# Reading an antibody interface, edit by edit

The starting design is an antibody Fv set against a Cro/CI family transcriptional regulator from Pseudomonas. Every structure and outcome here is computed rather than measured.

Target: MSNRGAHGIGTSVSLAEFAERRQIAAADQLGITQQALNTALKLKRQIQVLEMPDGSVTAIETKVFPAPNRRARQ

Starting design: VH: EVQLVESGGGLVQPGGSLRLSCAASGFTSNNRPRHWVRQAPGKGLEWVASIYTKNGDTYYADSVKGRFTISADTSKNTAYLQMNSLRAEDTAVYYCARGAGPSPWSTDTSLDYWGQGTLVTVSS VL: DIQMTQSPSSLSASVGDRVTITCRASQDIYNYLAWYQQKPGKAPKLLIYSAKYLESGVPSRFSGSRSGTDFTLTISSLQPEDFATYYCQQHNRYTQRITFGQGTKVEIK

Computed backbone of the complex, before any changes:
Amino acid sequence: MSNRGAHGIGTSVSLAEFAERRQIAAADQLGITQQALNTALKLKRQIQVLEMPDGSVTAIETKVFPAPNRRARQ
Amino acid sequence: EVQLVESGGGLVQPGGSLRLSCAASGFTSNNRPRHWVRQAPGKGLEWVASIYTKNGDTYYADSVKGRFTISADTSKNTAYLQMNSLRAEDTAVYYCARGAGPSPWSTDTSLDYWGQGTLVTVSS
Amino acid sequence: DIQMTQSPSSLSASVGDRVTITCRASQDIYNYLAWYQQKPGKAPKLLIYSAKYLESGVPSRFSGSRSGTDFTLTISSLQPEDFATYYCQQHNRYTQRITFGQGTKVEIK
Repeated sequence: MSNRGAHGIGTSVSLAEFAERRQIAAADQLGITQQALNTALKLKRQIQVLEMPDGSVTAIETKVFPAPNRRARQ
Repeated sequence: EVQLVESGGGLVQPGGSLRLSCAASGFTSNNRPRHWVRQAPGKGLEWVASIYTKNGDTYYADSVKGRFTISADTSKNTAYLQMNSLRAEDTAVYYCARGAGPSPWSTDTSLDYWGQGTLVTVSS
Repeated sequence: DIQMTQSPSSLSASVGDRVTITCRASQDIYNYLAWYQQKPGKAPKLLIYSAKYLESGVPSRFSGSRSGTDFTLTISSLQPEDFATYYCQQHNRYTQRITFGQGTKVEIK
């Protein structure tokens, strides 16, 4: 089928987009608690959710390296 | 309040054309796909077409492919269905619906908001 | 396309009855299935998404489940306002095409 994006490859969405108005389902699919999900969203952690063709999900987080020293600057 | 409003339905002869519009308001995000679903009088629901505005991908039911074209104008938060070479079996109420997930590979592929529908009648 | 065989086509039940509606997919669709309620003259309303999750604002008497390619909508205690036609909807994740079941009309005795 010519209408598929990448064949058999998952797609990536931000954690916020994945969980929008669907936080219970998102936490369940990621295998984490709703509190852990809410905390990650509030902290604006740079998490991309990989949605696989079979409906399973996994996630990756990117972090600035080396970590910024935010509290020392304030 | 989230609202989808269809317009452009009417009476048309076989072989004619119509263009339907689906205007959206009250959304905080414009990245959700739009779908057209039709229902012939006394019949069930039939999916017609989808557009995923995030990447521009479009999908069509076999019964309309080559005759109908779905498009979107994201600046107006509006989707369109151009219907050409209309046939009597295209007679239906046409609903516009929003997809709950932003991509065709989203784990939630439900249609969470629907408009009121617009009637298309194809008759001599 | 993936066929959705919905059963029964119609049923009559009394207030308080447990009602079960089934959709069978012609091939594996994972959890890409939703359930809708439609009342006469109105647009469909989403009840259940991703096979088992209840949409916001939908009463908890509605539930969804999956066993392989068999999907079930259950109304645990039928209410007078549940008179409607119910549809399942699948999303084919390989073709991105959508198919609805033919519908189940629920009539209150």

H: and L: mark the antibody's heavy and light chains, and target residues have no prefix. Numbering is sequential along each chain.

The long CDR-H3 loop reaches from the target's Arg4 to its Glu51 strand, and forms salt bridges with Arg21 and Arg22, as does L:Glu55. Light-chain tyrosines rest on the helix bearing Ala25 and Asp28 and on the turn from Pro53 to Gly55. Each mutant is built on the best design so far and compared with it.

## 1. H:Arg98Trp/H:Thr107Leu/L:Tyr49Ile

In CDR-H3, H:Arg98 lies near the like-charged Arg21, and H:Thr107 hydrogen-bonds to Gln29 and Glu51. The framework residue L:Tyr49 rests against Arg22 and Ala25. What happens when all three become greasier?

Prediction: The modelled interaction gets weaker, with no reliable pose. Lost hydrogen bonds and ring packing may outweigh any relief from repulsion.

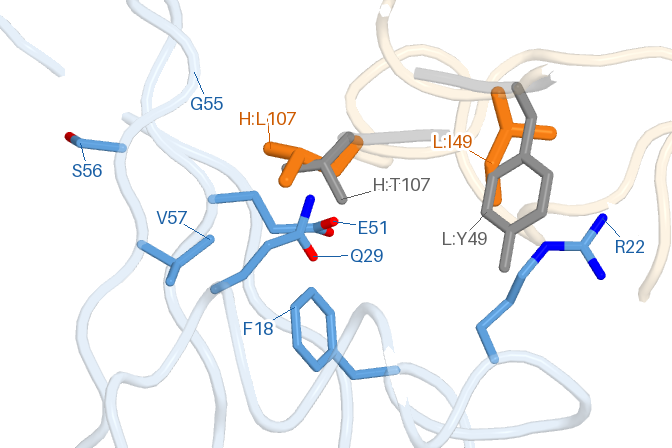
H:Thr107Leu and L:Tyr49Ile near Arg22, Gln29 and Glu51, with old side chains gray, new ones orange and target residues blue. Here and below, any dashes link polar atoms that lie close in one sampled model; the description keeps to bonds found in a majority of the models.

## 2. L:Tyr49Ile/L:Tyr53Phe/L:Arg93Lys

L:Tyr49 covers Ala25, as does L:Tyr53 in CDR-L2, which also hydrogen-bonds to Asp28. L:Arg93 in CDR-L3 bonds to the Pro53 backbone. Can related side chains stand in?

Prediction: Predicted affinity decreases, and the complex cannot be placed with confidence. Phenylalanine lacks a hydroxyl for Asp28, but the other edits could equally be responsible.

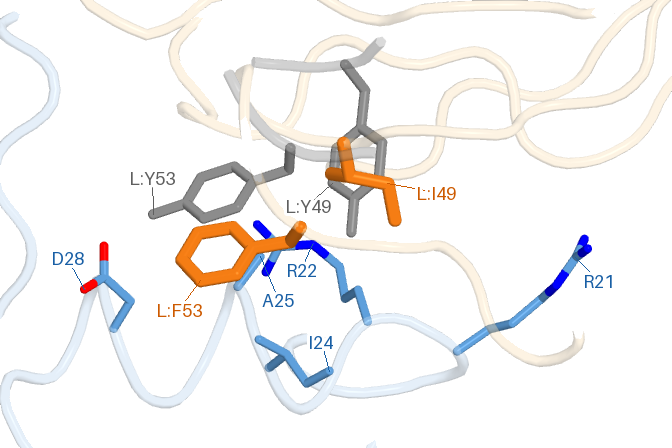
L:Tyr53Phe and L:Tyr49Ile beside Arg22, Ala25 and Asp28.

## 3. H:Ser106Ala/H:Asp108Leu/L:Tyr30Arg

In CDR-H3, H:Ser106 grazes Glu51 and H:Asp108 pairs with Arg22. L:Tyr30 in CDR-L1 leans on Asp54. Is a potential new charge pair worth an existing one?

Prediction: This mutant is predicted to impair binding. Its pose is uncertain, though leucine may sit poorly beside the charged Arg22.

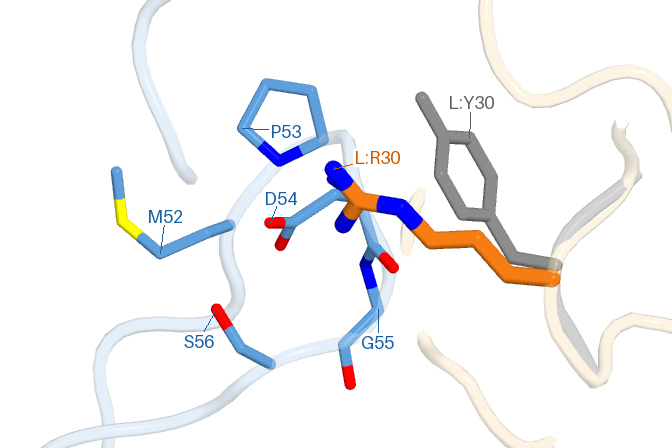
L:Tyr30Arg laid onto the earlier design's pose, near Pro53 and Asp54.

## 4. H:Tyr59Leu/H:Tyr113Gln/L:Tyr49Asp

H:Tyr59 in CDR-H2 has no lasting target contact, H:Tyr113 in CDR-H3 lies against Arg21, and L:Tyr49 against Arg22 and Ala25. Can an acid near the arginines make up for the rings?

Prediction: Modelled binding weakens, and no dependable pose emerges. Aspartate probably cannot cover Ala25 as a ring does.

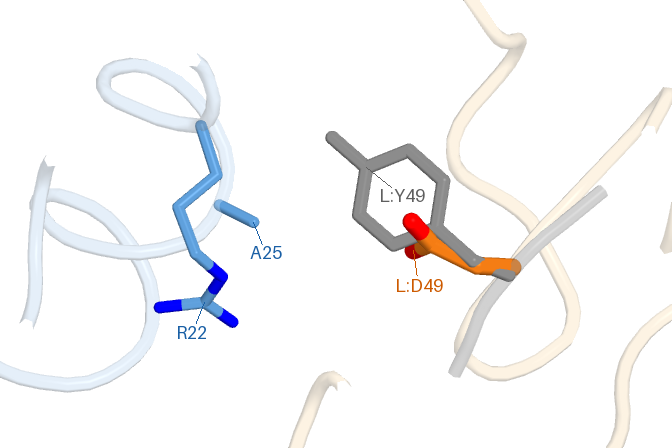
L:Tyr49Asp beside Arg22 and Ala25.

## 5. H:Tyr59Phe/H:Pro102Gly/L:Tyr53Ile

H:Tyr59 stands clear, H:Pro102 in CDR-H3 touches Glu17, and L:Tyr53 meets Ala25 and Asp28. How does the interface take these trimmed side chains?

Prediction: The modelled interaction gets weaker, leaving the arrangement unresolved. Glycine may loosen the loop, and isoleucine's side chain cannot hydrogen-bond to Asp28.

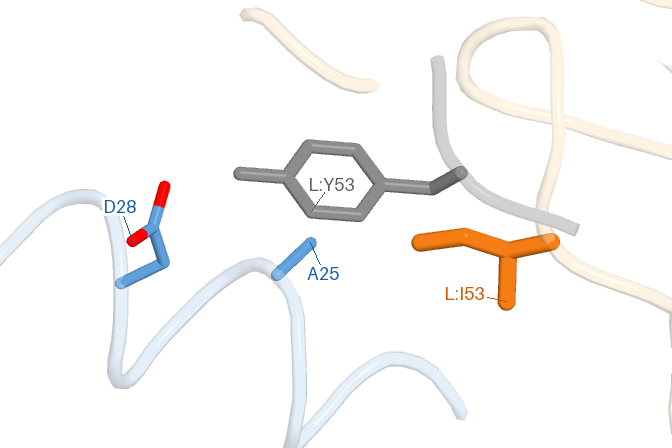
L:Tyr53Ile beside Ala25 and Asp28.

## 6. H:Asp108Asn/H:Tyr113Ser/L:Tyr32Gln

H:Asp108 pairs with Arg22, H:Tyr113 rests on Arg21, and L:Tyr32 in CDR-L1 bonds to the Gly55 backbone. Will neutral polar replacements do?

Prediction: Predicted affinity is about the same, and the edits are not kept. H:Asn108 and L:Gln32 only brush their partners, while H:Ser113 loses steady contact. Contacts with Glu17, Gln29 and Arg21 lapse elsewhere, although L:Tyr53 gains packing against Gln29. The contacts do not explain why this costs so little.

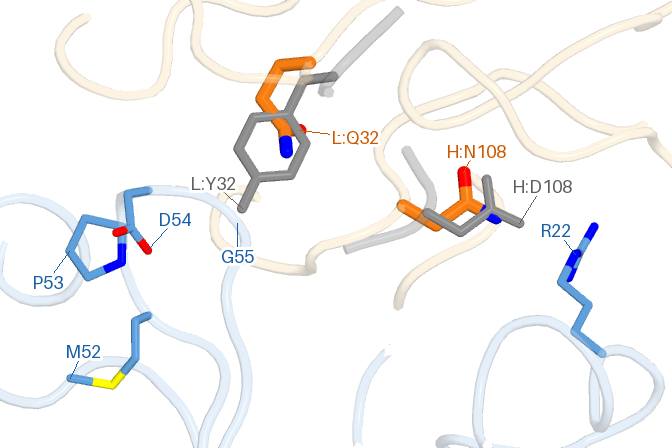
L:Tyr32Gln and H:Asp108Asn near Gly55 and Arg22.

## 7. L:Tyr49Val

L:Tyr49 lays its ring against Arg22 and Ala25. Is a small hydrophobic side chain enough?

Prediction: Valine is predicted to impair binding, and no trustworthy pose remains. This lone edit suggests that the site needs a broad ring, which could also account for the earlier mutants carrying isoleucine or aspartate here.

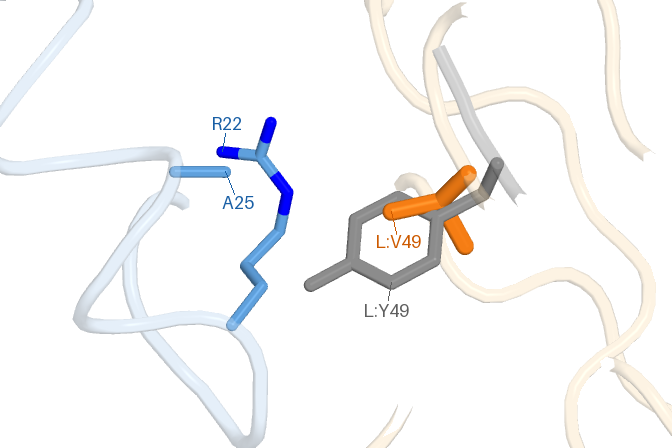
L:Tyr49Val beside Arg22 and Ala25.

## 8. H:Thr28Ser/H:Tyr59Val/L:Tyr32Arg

H:Thr28 in CDR-H1 skims Glu20, H:Tyr59 is out of steady contact, and L:Tyr32 bonds to Gly55. What does an arginine bring to the target's turn?

Prediction: Modelled binding is essentially unchanged, so the starting design stays. Neither heavy-chain replacement holds a contact. L:Arg32 bonds to the Pro53 backbone while L:Arg93 lets go of it, apparently exchanging one donor for another.

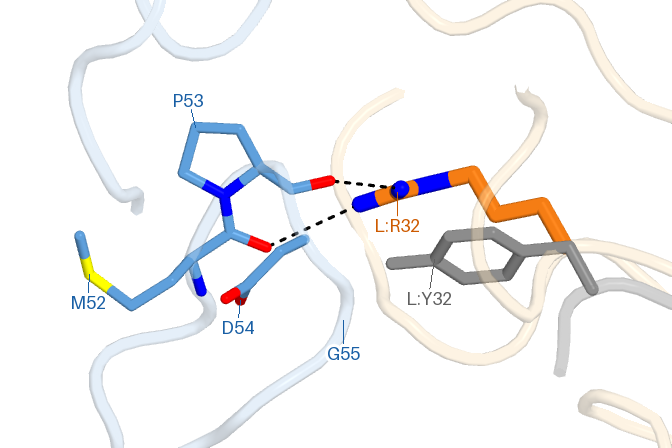
L:Tyr32Arg near Pro53, Asp54 and Gly55.

## 9. H:Thr58Ser/H:Ser106Asp/L:Arg93Leu

H:Thr58 in CDR-H2 makes no steady contact, H:Ser106 sits at the edge of Glu51, and L:Arg93 touches and bonds to Pro53. What follows from adding an acid and removing a base?

Prediction: Predicted affinity decreases, without a credible pose. Repulsion between H:Asp106 and Glu51 is a plausible cause, though it is not isolated.

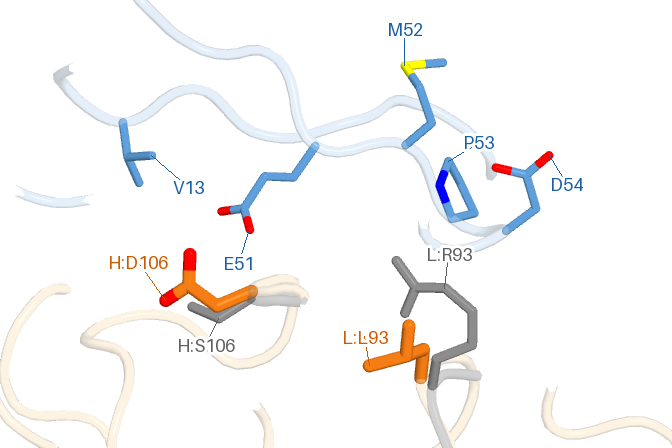
L:Arg93Leu and H:Ser106Asp laid onto the earlier design's pose, near Pro53 and Glu51.

## 10. H:Tyr59Phe

H:Tyr59 has no regular partner on the target. Does its hydroxyl matter?

Prediction: The modelled interaction holds about level, and the edit is set aside. H:Phe59 also stays clear, while L:Tyr32 picks up a bond to the Met52 backbone. The predicted loss in mutant 5 therefore probably came from its other edits.

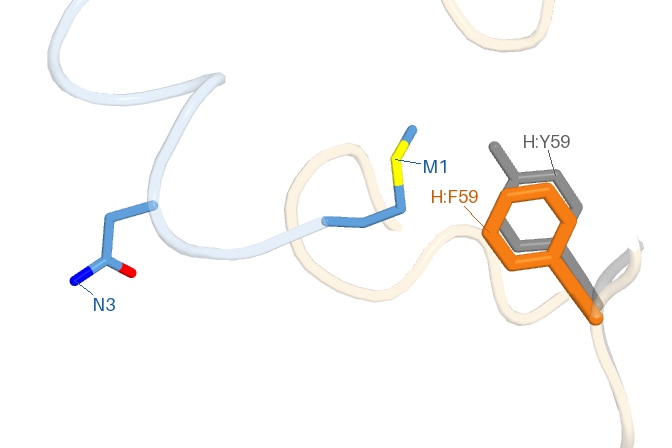
H:Tyr59Phe with the target's Met1 and Asn3.

## 11. H:Arg32Lys/H:Thr107Asp/L:Tyr32Asp

H:Arg32 in CDR-H1 forms a salt bridge with Glu20, H:Thr107 bonds to Gln29 and Glu51, and L:Tyr32 to Gly55. How do a different base and two acids fare?

Prediction: Together they are expected to impair binding, and the pose becomes uncertain. The aspartates would put negative charge near Glu51 and Asp54, which could mask any effect of the lysine.

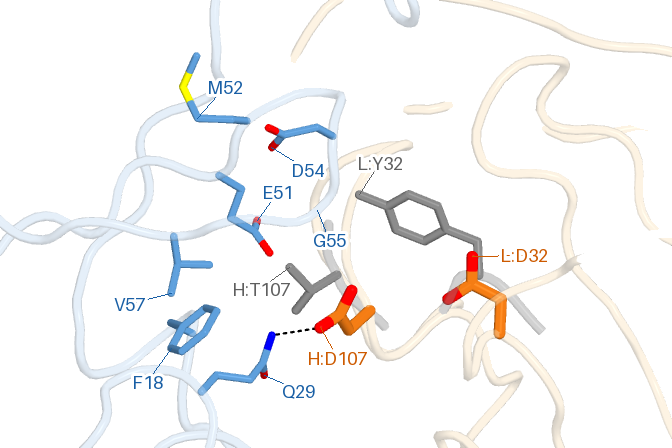
H:Thr107Asp and L:Tyr32Asp near Glu51, Asp54 and Gly55.

## 12. H:Ser106Arg/L:Tyr49Asp/L:Thr95Met

H:Ser106 just reaches Glu51, L:Tyr49 covers Arg22 and Ala25, and L:Thr95 in CDR-L3 has no steady contact. Does offering each charged partner its opposite help?

Prediction: The modelled interaction gets weaker, with no settled pose. Losing the L:Tyr49 ring could be sufficient, so this says little about H:Arg106.

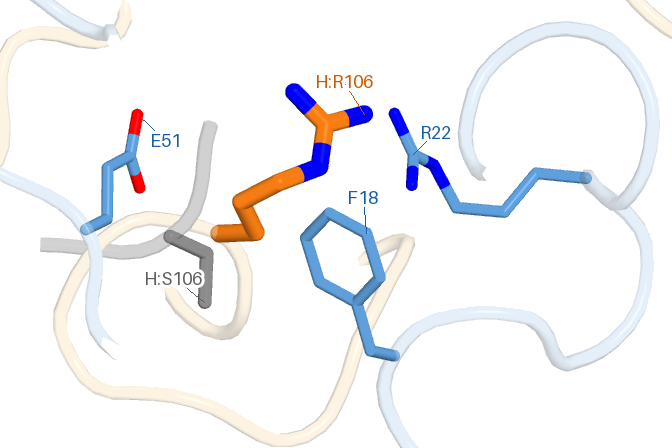
H:Ser106Arg near Phe18, Arg22 and Glu51.

## 13. H:Pro102Lys/H:Asp108Phe/L:Tyr53Pro

H:Pro102 touches Glu17, H:Asp108 pairs with Arg22, and L:Tyr53 lies over Ala25 and Asp28. What comes of a base, a ring and a proline in their places?

Prediction: Predicted affinity falls, and the placement is unreliable. Proline removes the side-chain bond to Asp28 and may distort CDR-L2, while phenylalanine may crowd Arg22.

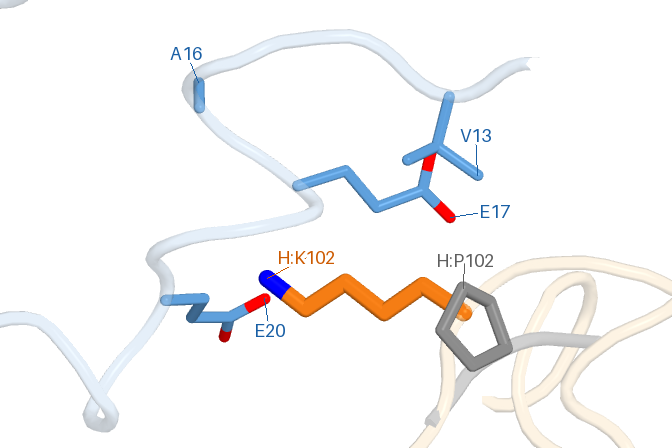
H:Pro102Lys laid onto the earlier design's pose, near Glu17 and Glu20.

## 14. H:Lys54Arg/L:Tyr49Asn/L:Tyr94Phe

H:Lys54 in CDR-H2 brushes Val13 and Glu17, L:Tyr49 rests on Arg22 and Ala25, and L:Tyr94 in CDR-L3 has no lasting contact. How does an amide fare alongside two conservative edits?

Prediction: The mutant is predicted to impair binding and yields no convincing pose. The missing ring at L:49 is again the likeliest cause.

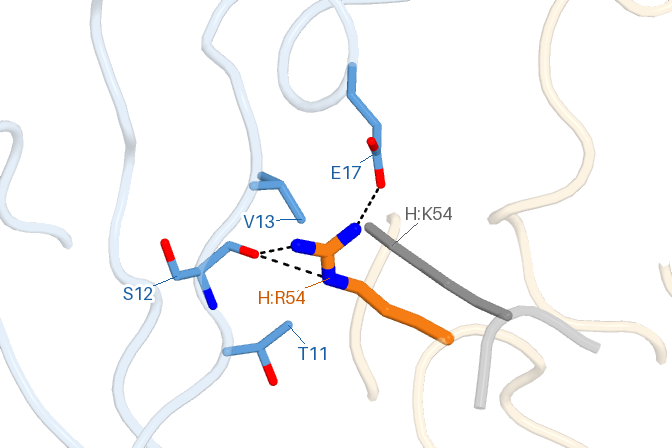
H:Lys54Arg near Val13 and Glu17.

## 15. H:Arg32Lys

H:Arg32 pairs with Glu20. Does it matter which base supplies the charge?

Prediction: Predicted affinity increases, making this the best design so far. H:Lys32 keeps the salt bridge. H:Tyr113 gains a hydrogen bond to Arg21 and L:Tyr53 packs against Gln29, while H:Thr107 releases Gln29. Lysine may let the interface settle differently, though the contacts offer no clear explanation. The result points to the aspartates as the trouble in mutant 11.

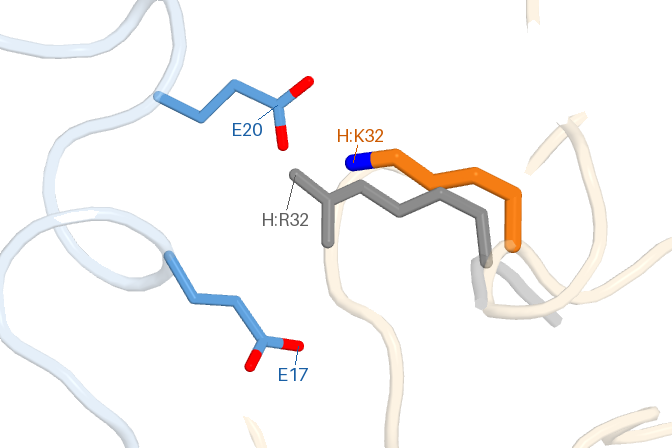
H:Arg32Lys beside Glu17 and Glu20.

## 16. H:Ala100Tyr/L:Tyr32Phe/L:Tyr49Phe

H:Ala100 in CDR-H3 scarcely reaches Arg22. L:Tyr32 now bonds to the backbone of Met52, Pro53 and Gly55, and L:Tyr49 still covers Arg22 and Ala25. What if a ring is added and two hydroxyls go?

Prediction: The modelled interaction gets stronger, and all three edits carry forward. H:Tyr100 bonds to the backbone of Glu17, Phe18 and Glu20 and packs against Glu20 and Arg22. L:Phe32 rests on Asp54 and Gly55, L:Phe49 preserves the old packing, and H:Tyr113 loses its bond to Arg21. Filling the space beside H:100 plausibly helps, but no edit is isolated.

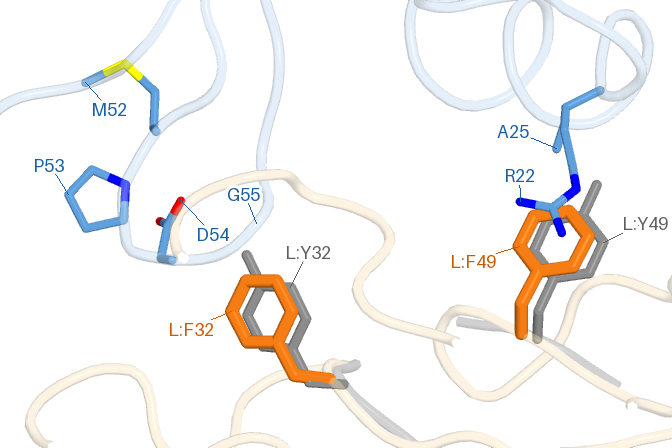
L:Tyr32Phe and L:Tyr49Phe near Asp54, Gly55, Arg22 and Ala25.

## 17. H:Pro102Ala/H:Ser106Arg/H:Thr107Gln

H:Pro102 now only grazes Glu17, as H:Ser106 does Glu51. H:Thr107 bonds to Glu51 and packs against it and Gly55. Is there room for longer side chains along this strand?

Prediction: The edits are predicted to improve binding and are kept. H:Arg106 forms salt bridges with Glu17 and Glu51 and touches Val13. H:Gln107 retains the packing and the backbone bond to Glu51, and adds bonds to the backbone of Met52, Gly55 and Ser56. H:Ala102 still grazes Glu17, H:Ser110 gains a bond to Arg22, and L:Phe32 leaves Asp54. Longer reach and complementary charge probably contribute, though the credit cannot be divided.

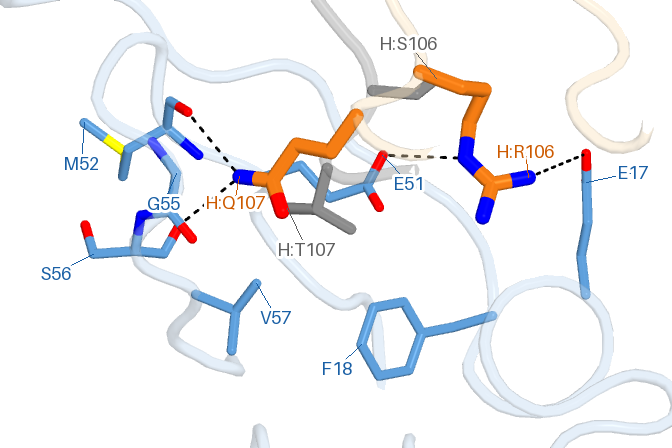
H:Thr107Gln and H:Ser106Arg near Glu17, Glu51, Met52 and Gly55.

## What this target wants

Mutant 17 is the best overall, with a confidently modelled interface and far stronger predicted binding than the start.

Final design: VH: EVQLVESGGGLVQPGGSLRLSCAASGFTSNNKPRHWVRQAPGKGLEWVASIYTKNGDTYYADSVKGRFTISADTSKNTAYLQMNSLRAEDTAVYYCARGYGASPWRQDTSLDYWGQGTLVTVSS VL: DIQMTQSPSSLSASVGDRVTITCRASQDIYNFLAWYQQKPGKAPKLLIFSAKYLESGVPSRFSGSRSGTDFTLTISSLQPEDFATYYCQQHNRYTQRITFGQGTKVEIK

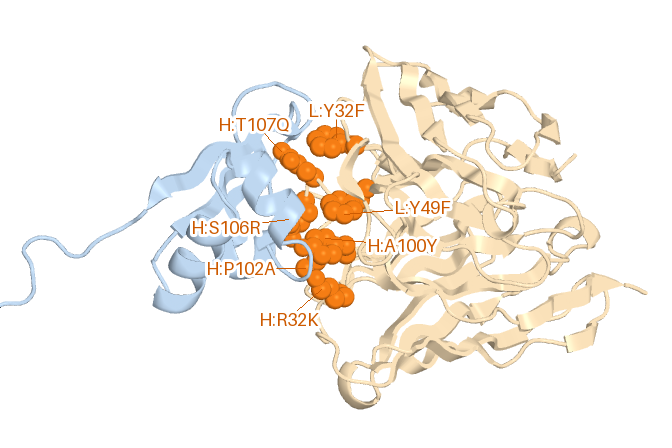
The final complex, with the target pale blue, the binder pale orange and side chains that differ from the start as orange spheres.

The predictions favor bases facing the target's acids: lysine at H:32 for Glu20, and arginine at H:106 between Glu17 and Glu51. They also favor tyrosine at H:100 and glutamine at H:107, both reaching exposed target backbone. Of these, only the lysine is tested alone. H:Asp108, H:Asp112 and L:Glu55 meet Arg21 and Arg22, although one mutant tolerates asparagine at H:108.

On the light chain, the predictions favor an aromatic ring at L:49 over Arg22 and Ala25. L:Tyr53 also seems worth keeping for its packing and its bond to Asp28, although it is only ever edited in combination. L:32 accepts several side chains, and H:59 appears to matter little.

Above all, the predictions argue against small or non-aromatic residues at L:49. More tentatively, they disfavor acids at H:106, H:107 and L:32, near Glu51 and Asp54, and bulky hydrophobic residues at H:108.